Edits to a minibinder against Bombina bombina retinoic acid receptor responder protein 2

The target was retinoic acid receptor responder protein 2 isoform X1 from Bombina bombina, possibly a single domain of it.

Target sequence: MKTVTISLWLIPMAFVLSVGSQRLTDLQKRALTSAVEDFHRKVNINNAYKPSPILKVQEMDLSDGKFVQLQFHMKQTGCKKQDRNKKNCRILRSGSAENCFACYVFQNGSNRDWIKQREYIDCLPEASLTLDQEGVRTQACKNLQEEKIHLIGVYSFQRSD

Starting binder sequence: NLSEEEKEKKLKNIIFKMNNLKDRLELAEQSYIQFLQEVAEQAGEEPSEEQEDEREEFLEDVVDEVEEIIERSAELIEELFELLQ

Predicted starting complex, target first:
């Protein structure tokens, strides 16, 4: 289709952040990257998967950190796992899809860097996901959000009361 | 032979999955409309090869998503008919 041939993404490079509800903040991208990496670390995964679409995104401030929650699909591509970052890894029309639910608690580190402190990730085949399973995943992330952030005795980090 | 409670639970899951498919379709539509608007806003300029590749990949992803939604909808309709007989 040639009705639209648009170039000049030199200016839009600065405006990529304005592409609607699919635009993720830097912290949300970090969370998604972590979830994608965790997915591919599974020994039974042999193909590269692509996170598409991003179904739901939530970010909230905590007293001493941030909470990020994501729901997204992981769709199988024609590439092998080790090649997942290569160009032209196209989604397979007949490939499998997983429904992934992930949430993270980040704490502020030195130099304004965010440190992942707690995580939950659950990926289930889209076809087998039930309402009960969705409730379990939602509650797990709610529990993770509501837990106090504690570092027990082993770290240089301390809390004053 | 399913009890009435088991039938109700299966029906709730079918409705849950149908609502998820509806949400996915709305998202695909909104994403496609936004894509068309961005392309139209840049219609006086020739896209780079990278931009053409990104646009092609996006369109393939949208088509793949819609096709999947159609397939899953057909499967859910079959499940519904089996439950109601």
């Amino acid at each position: 289709m040639k009705t639209v041939t648009i170039s000049l993404w030199l200016i839009p490079m600065a405006f990529v952040l304005s592409v609607g509800s699919q635009r993720l903040t830097d912290l949300q991208k970090r969370a998604l990257t972590s979830a994608v990496e965790d997915f591919h670390r599974k020994v039974n995964i042999n193909n590269a998967y692509k996170p598409s679409p991003i179904l739901k995104v939530q970010e909230m401030d905590l007293s001493d950190g941030k909470f990020v929650q994501l729901q997204f699909h992981m769709k199988q591509t024609g590439c092998k796992k080790q090649d997942r970052n290569k160009k032209n890894c196209r989604i397979l029309r007949s490939g499998s899809a997983e429904n992934c639910f992930a949430c993270y608690v980040f704490q502020n580190g030195s130099n304004r860097d965010w440190i992942k402190q707690r995580e939950y990730i659950d990926c289930l085949p889209e076809a087998s996901l039930t309402l009960d399973q969705e409730g379990v995943r939602t509650q797990a992330c709610k529990n993770l959000q509501e837990e106090k952030i504690h570092l027990i005795g082993v770290y240089s980090f301390q809390r004053s009361d | 032979n399913l009890s009435e409670e088991e039938k109700e639970k299966k029906l709730k899951n079918i409705i849950f999955k149908m609502n998820n498919l509806k949400d996915r379709l709305e998202l695909a539509e909104q994403s496609y409309i936004q894509f068309l608007q961005e392309v139209a806003e840049q219609a006086g300029e020739e896209p780079s090869e990278e931009q053409e590749d990104e646009r092609e990949e996006f369109l393939e992803d949208v088509v793949d998503e819609v096709e999947e939604i159609i397939e899953r909808s057909a499967e859910l309709i079959e499940e519904l008919f089996e439950l109601l007989q």

All structures were modelled, and each binding outcome was predicted from the modelled interface rather than measured.

The first mutant, Gln42Lys/Gln51Glu, was predicted to be probably indistinguishable from the starting binder. Neither position, 42 on the binder's first helix or 51 on its second, made steady contact with the target before or after the edits. The binder shifted somewhat, but the new charges apparently had no partners to act on. The starting binder remained the template, the best design so far and the basis for the next mutant.

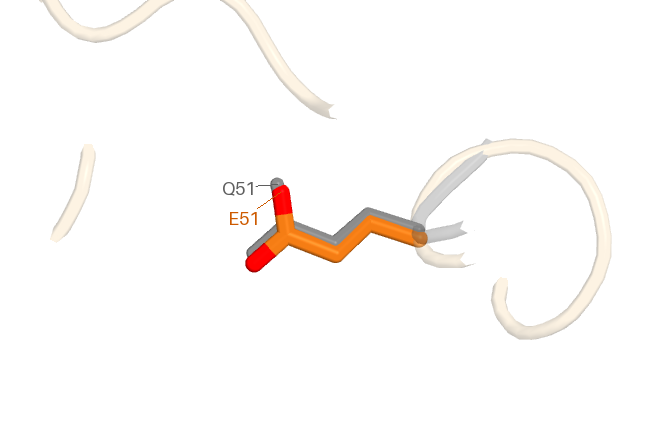
Gln51Glu is shown with the old side chain in gray and the new one in orange; target residues, blue in the close-ups, were too distant to draw here. Only one of the repeated predictions is pictured each time, with dashes for its possible hydrogen bonds; the text counts only contacts that most of the models share.

Ser31Phe/Gln51Glu was examined next, and predicted binding was greatly diminished. Neither Ser31, on the binder's first helix, nor Gln51 had held a steady target contact, yet the mutant could not be placed on the target with confidence. Since Gln51Glu had been tolerated in the previous pair, suspicion fell on the rigid phenylalanine ring, which may have been too bulky for the space near target Gln22. That edit was not tested alone, and the pair was dropped.

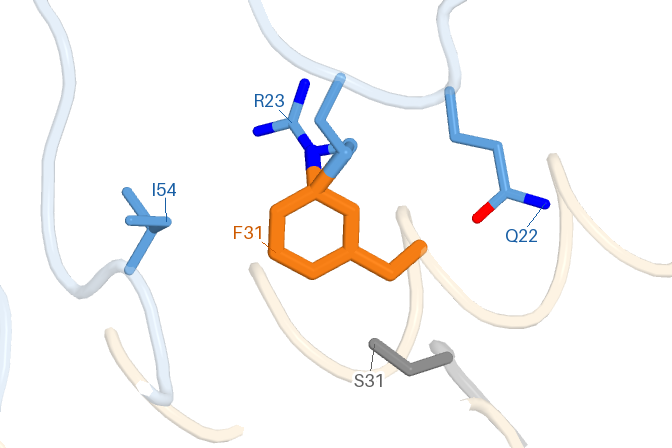
Ser31Phe is shown with target Gln22, Arg23 and Ile54.

With Glu45Ala/Glu65Asp, the binder's computed affinity fell. Loop position 45 had no steady target contact in either form. On the second helix, Glu65 had rested against target Pro53 and formed a salt bridge with target Lys75. Aspartate, one methylene shorter, kept the bridge but lost the proline, as did binder Leu27 when the binder shifted. Reduced reach at 65 was a plausible cause, although the loop edit could not be excluded. The template was unchanged.

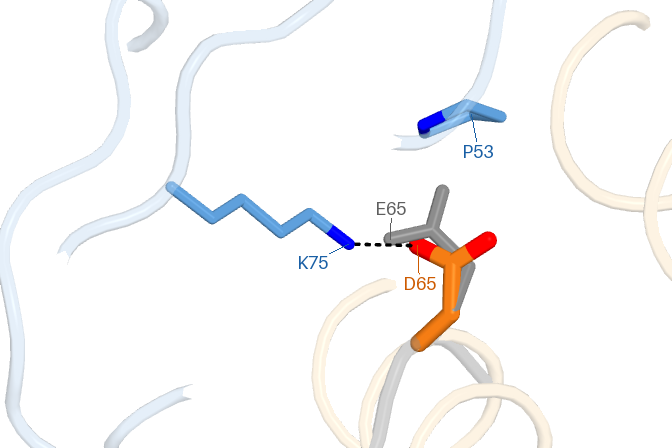
Glu65Asp is shown with target Pro53 and Lys75.

The predicted effect of Arg24Lys on binding was strongly detrimental. Arg24, on the binder's first helix, had lain against target His73 and paired with target Glu126, despite the like charge of target Lys75 nearby. With lysine, no reliable bound arrangement emerged. Because the positive charge was preserved, the result suggested that the site depended on arginine's length or its flat guanidinium group, which offers a packing surface that lysine lacks. Arg24 was retained.

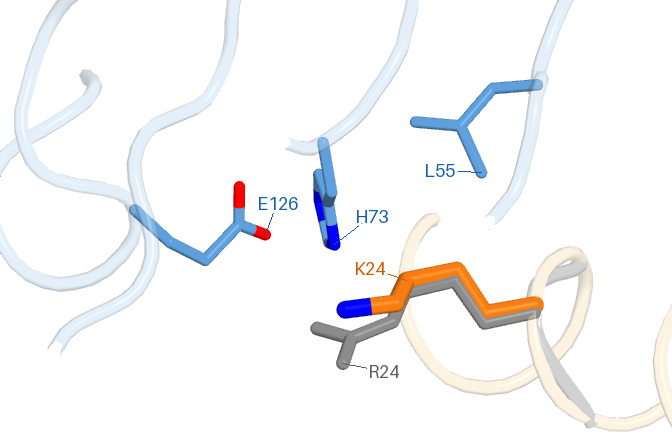
Arg24Lys is shown with target Leu55, His73 and Glu126.

According to the prediction, Glu65Asn made the binder worse at holding the target. Asparagine still lay against target Pro53, but its neutral amide could not form the salt bridge with target Lys75, and the binder adopted a different pose. Taken with the aspartate mutant, this suggested that glutamate suited the position by supplying both negative charge and reach. The edit was discarded.

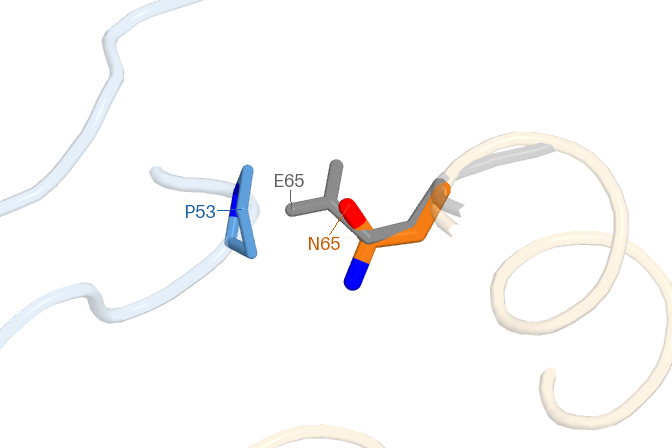
Glu65Asn is shown with target Pro53.

Once Phe16Leu was introduced, the modelled interaction weakened sharply. Phe16, on the binder's first helix, had nestled against target Leu129, Thr130, Leu131 and Glu134, whereas the leucine mutant had no dependable placement. Leucine is also hydrophobic, so this patch probably needed the broad face of an aromatic ring. The template kept Phe16.

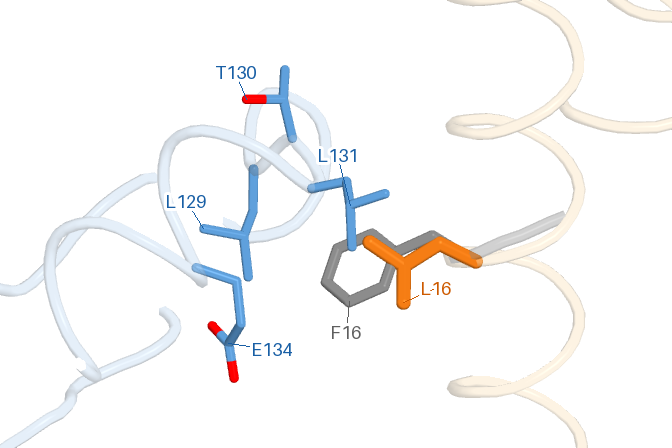
Phe16Leu is shown with target Leu129, Thr130, Leu131 and Glu134.

Gln34Ser came out of the prediction as probably no different from the template. Gln34, on the binder's first helix, had touched target Val19, and the shorter serine made no lasting contact in the shifted complex. That contact with a target loop therefore seemed to contribute little. The edit was not carried forward.

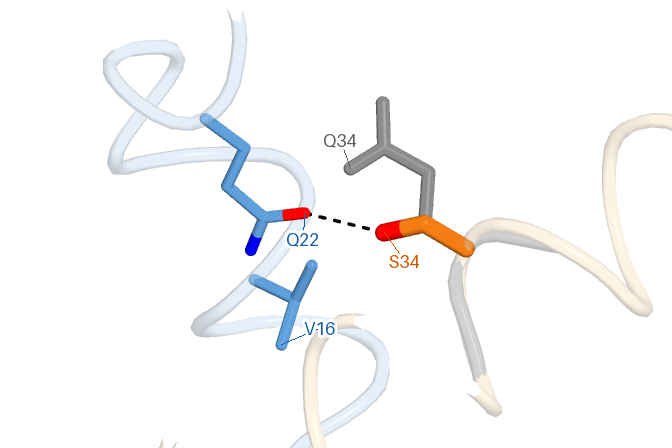
Gln34Ser is shown with target Val16 and Gln22.

When Glu67Gln was examined, predicted binding was essentially unaffected. Glu67, on the binder's second helix, had formed a salt bridge with target Arg93, which the neutral glutamine only grazed. Salt bridges at a protein surface often yield little because water solvates the separate charges well, and that may have applied to this one. The template stayed as it was.

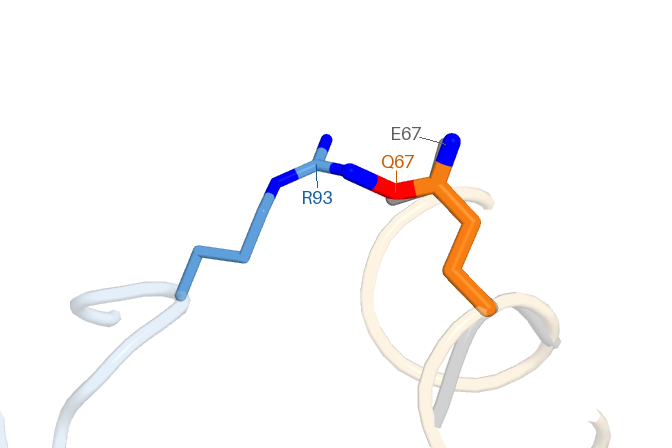
Glu67Gln is shown with target Arg93.

The binder was next modified through Lys17Glu/Glu65Ile, and its computed affinity fell steeply. Lys17, on the first helix, had donated a hydrogen bond to the backbone of target Ala127, while Glu65 had engaged target Pro53 and Lys75. The mutant's position was too uncertain for new contacts to be read. A charged glutamate cannot donate that hydrogen bond, and isoleucine cannot form a salt bridge, so either edit or both could have been responsible. Neither was kept.

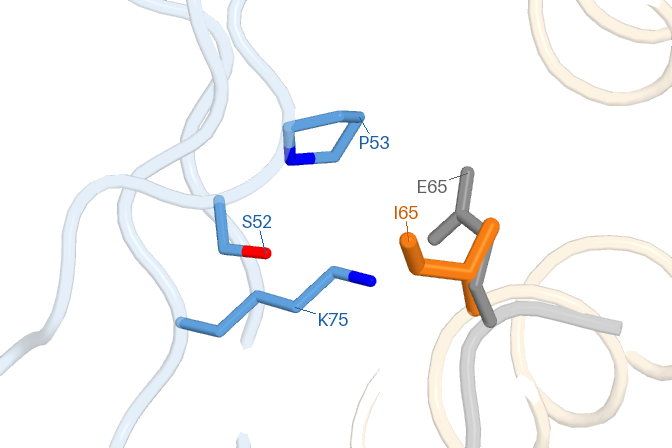
Glu65Ile is shown with target Ser52, Pro53 and Lys75.

The effect of Leu27Lys/Glu60Trp on modelled binding was detrimental. Leu27, on the binder's first helix, had sat against target Pro53 and Leu55, and lysine kept only Leu55. On the second helix, Trp60 still leaned on target Arg90 but lacked the salt bridge that Glu60 had made, and binder Asp64 paired with that arginine instead. The cost may have come from placing a charge beside a nonpolar patch, from replacing the acid at 60, or from both. The pair was set aside.

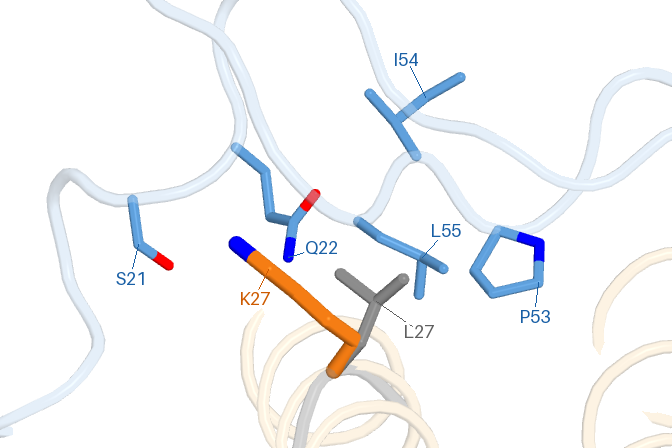
Leu27Lys is shown with target Ser21, Gln22, Pro53, Ile54 and Leu55.

By the prediction, Leu27Val made the binder better at holding the target. Valine stayed against target Leu55 and gave up target Pro53. As the binder shifted, its Glu65 also left Pro53, and its Glu68 lost a salt bridge with target Lys75. These losses did not explain the gain, though a compact, uncharged side chain may have let the helix settle more comfortably against the target strand. The Leu27Val mutant became the template.

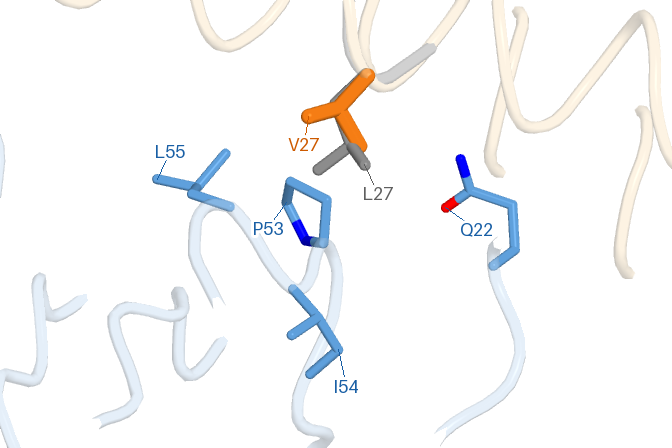
Leu27Val is shown with target Gln22, Pro53, Ile54 and Leu55.

After Phe16Tyr was introduced, the predicted interaction persisted much as before. Tyrosine covered the same target residues, Leu129, Thr130, Leu131 and Glu134, and added a hydrogen bond to Glu134. Set beside the leucine result, this supported the idea that the ring was what mattered. The new bond may only have repaid the cost of taking the hydroxyl out of water. Phenylalanine remained in the template.

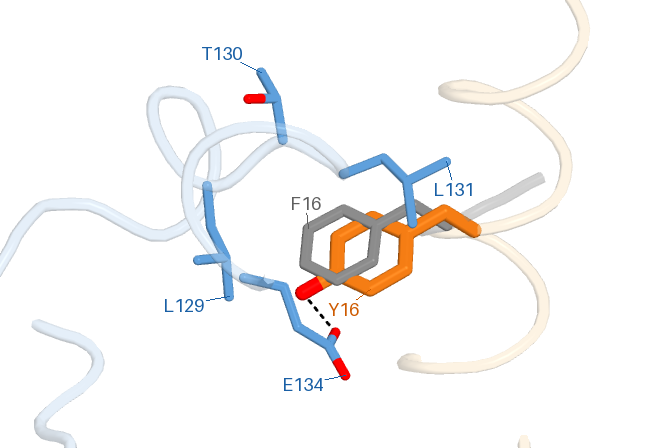
Phe16Tyr is shown with target Leu129, Thr130, Leu131 and Glu134.

Glu4Pro/Ser31Leu was flagged in the prediction as probably on a par with the template. Position 4, near the start of the binder's first helix, had no steady target contact with either residue. Leu31 reached target Gln22, where serine had held nothing, and binder Val27 picked up target Pro53. Position 31 thus appeared to have room for a flexible aliphatic side chain, although the added packing brought no net benefit in this pair. The mutant was not adopted.

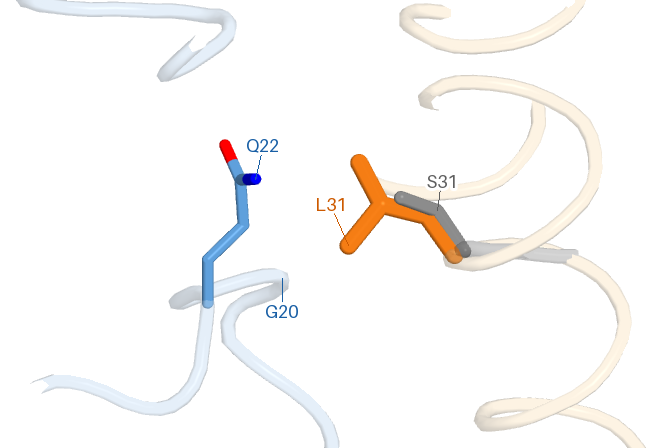
Ser31Leu is shown with target Gly20 and Gln22.

Val66Ile was examined and left computed binding about the same. Neither valine nor isoleucine at this position on the binder's second helix engaged the target steadily, so the extra methyl group presumably added nothing to the interface. Val66 stayed.

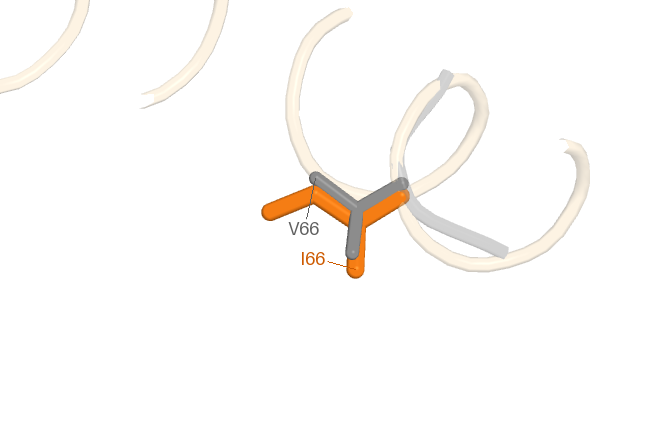
Val66Ile is shown with no target residue near enough to draw.

With Glu50Phe, the binder's predicted affinity held steady. Glu50, on the second helix, had no persistent target contact in the template, and phenylalanine found none either. Even a drastic change in chemistry seemed to matter little at a position that was not engaged. The edit was left out.

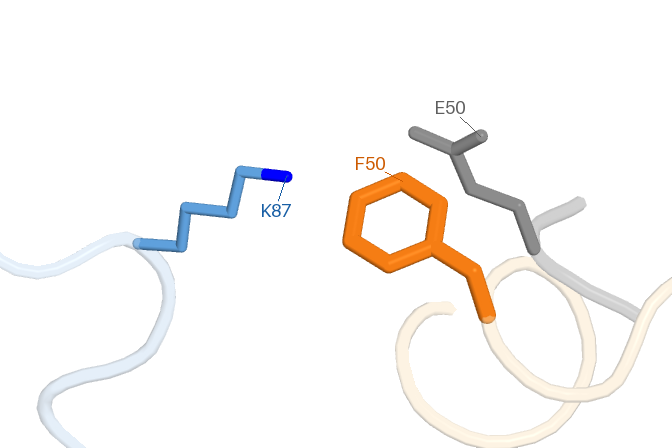
Glu50Phe is shown with target Lys87.

The modelled effect of Glu57Phe/Glu65Ile was severely detrimental. On the template's second helix, Glu57 had formed a salt bridge with target Lys50 and lain along target Arg90, while Glu65 had paired with target Lys75. No trustworthy complex was obtained for the mutant. Nonpolar replacements probably deprived this basic surface of charge partners. Glu65Ile had now appeared in two strongly disfavored pairs, but never alone, so its share could not be separated from that of Glu57Phe. Both glutamates were retained.

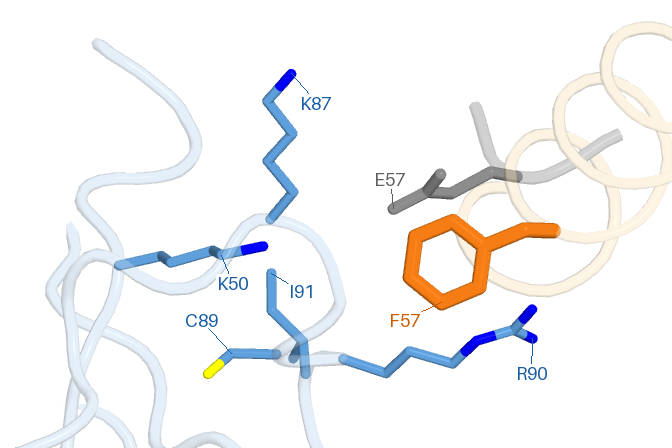
Glu57Phe is shown with target Lys50, Lys87, Cys89, Arg90 and Ile91.

According to the prediction, Ser31Leu/Asp64Ile improved the binder's hold on the target. Leu31 again supplied a contact with target Gln22 that serine had lacked. On the second helix, Asp64 had both touched target Arg93 and formed a salt bridge with it. Isoleucine gave up the bridge but fitted against target Ile91 as well as Arg93. In the shifted complex, binder Asp61 also met Ile91, Glu65 returned to target Pro53, and Glu68 regained its bridge with target Lys75.

Ile91 and the aliphatic stem of Arg93 plausibly offered a nonpolar patch better suited to isoleucine. The earlier neutral result for Glu4Pro/Ser31Leu hinted that position 64 mattered, but Asp64Ile was never isolated, and the edits may have worked together. Both joined Leu27Val in the template.

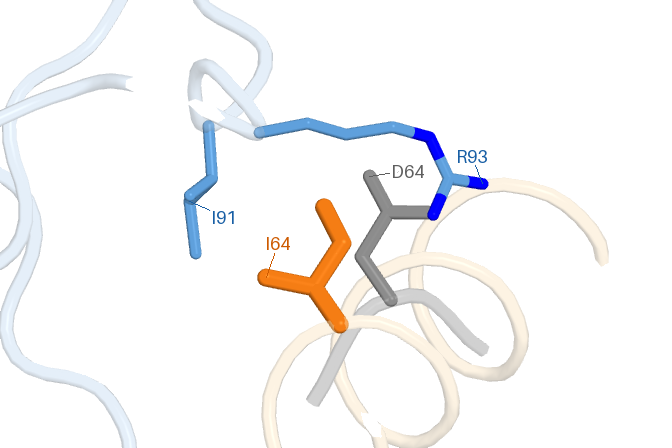
Asp64Ile is shown with target Ile91 and Arg93.

Once Glu38Asp was introduced, the computed interaction remained about as strong. Glu38, on the binder's first helix, had rested on target Val19, while the shorter aspartate merely brushed target Ser18 and Val19. As with Gln34Ser, loosening contact with this part of the loop appeared to cost little. The edit was not kept.

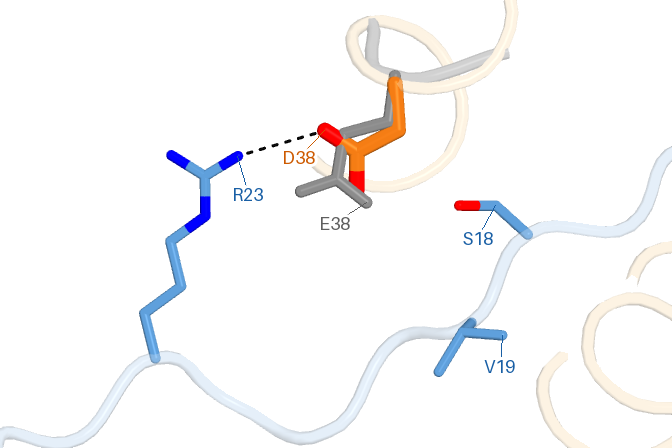
Glu38Asp is shown with target Ser18, Val19 and Arg23.

The best design overall carried Leu27Val/Ser31Leu/Asp64Ile. It was predicted to bind far better than the starting binder, and its interface was modelled with confidence.

Final binder sequence: NLSEEEKEKKLKNIIFKMNNLKDRLEVAEQLYIQFLQEVAEQAGEEPSEEQEDEREEFLEDVVIEVEEIIERSAELIEELFELLQ

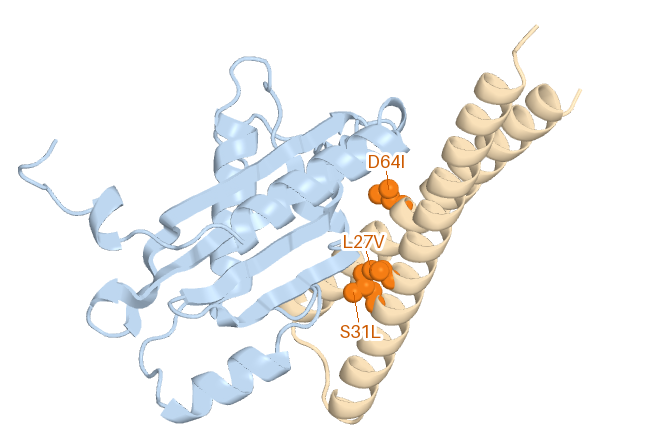
The whole final complex is shown with the target in pale blue, the binder in pale orange and the side chains that differ from the start as orange spheres.

On the binder's first helix, the predictions favored an aromatic ring at 16, either phenylalanine or tyrosine, against target Leu129, Thr130, Leu131 and Glu134. They also favored arginine at 24, which in the final model lay against target Leu55 and His73 without its earlier bridge to Glu126, suggesting that its shape counted. Valine was preferred at 27, beside target Leu55. Leucine at 31, against target Gln22, was favored in combination with isoleucine at 64, against target Ile91 and Arg93.

Along the second helix, the predictions favored an acidic face around that nonpolar contact. Glutamate at 65, paired with target Lys75, had the clearest support. Binder Glu57 and Glu60, facing the target's Lys50 and Arg90, were changed only in pairs, both disfavored, while the salt bridges of binder Asp61 and Glu68 were never tested directly. The edits tried at binder positions 34, 38, 50, 66 and 67 made little difference. The predictions argued against removing the ring at 16, substituting lysine at 24, or giving up charge or reach at 65, and, less certainly, against a positive charge at 27, an acid at 17 or a bulky aromatic at 31.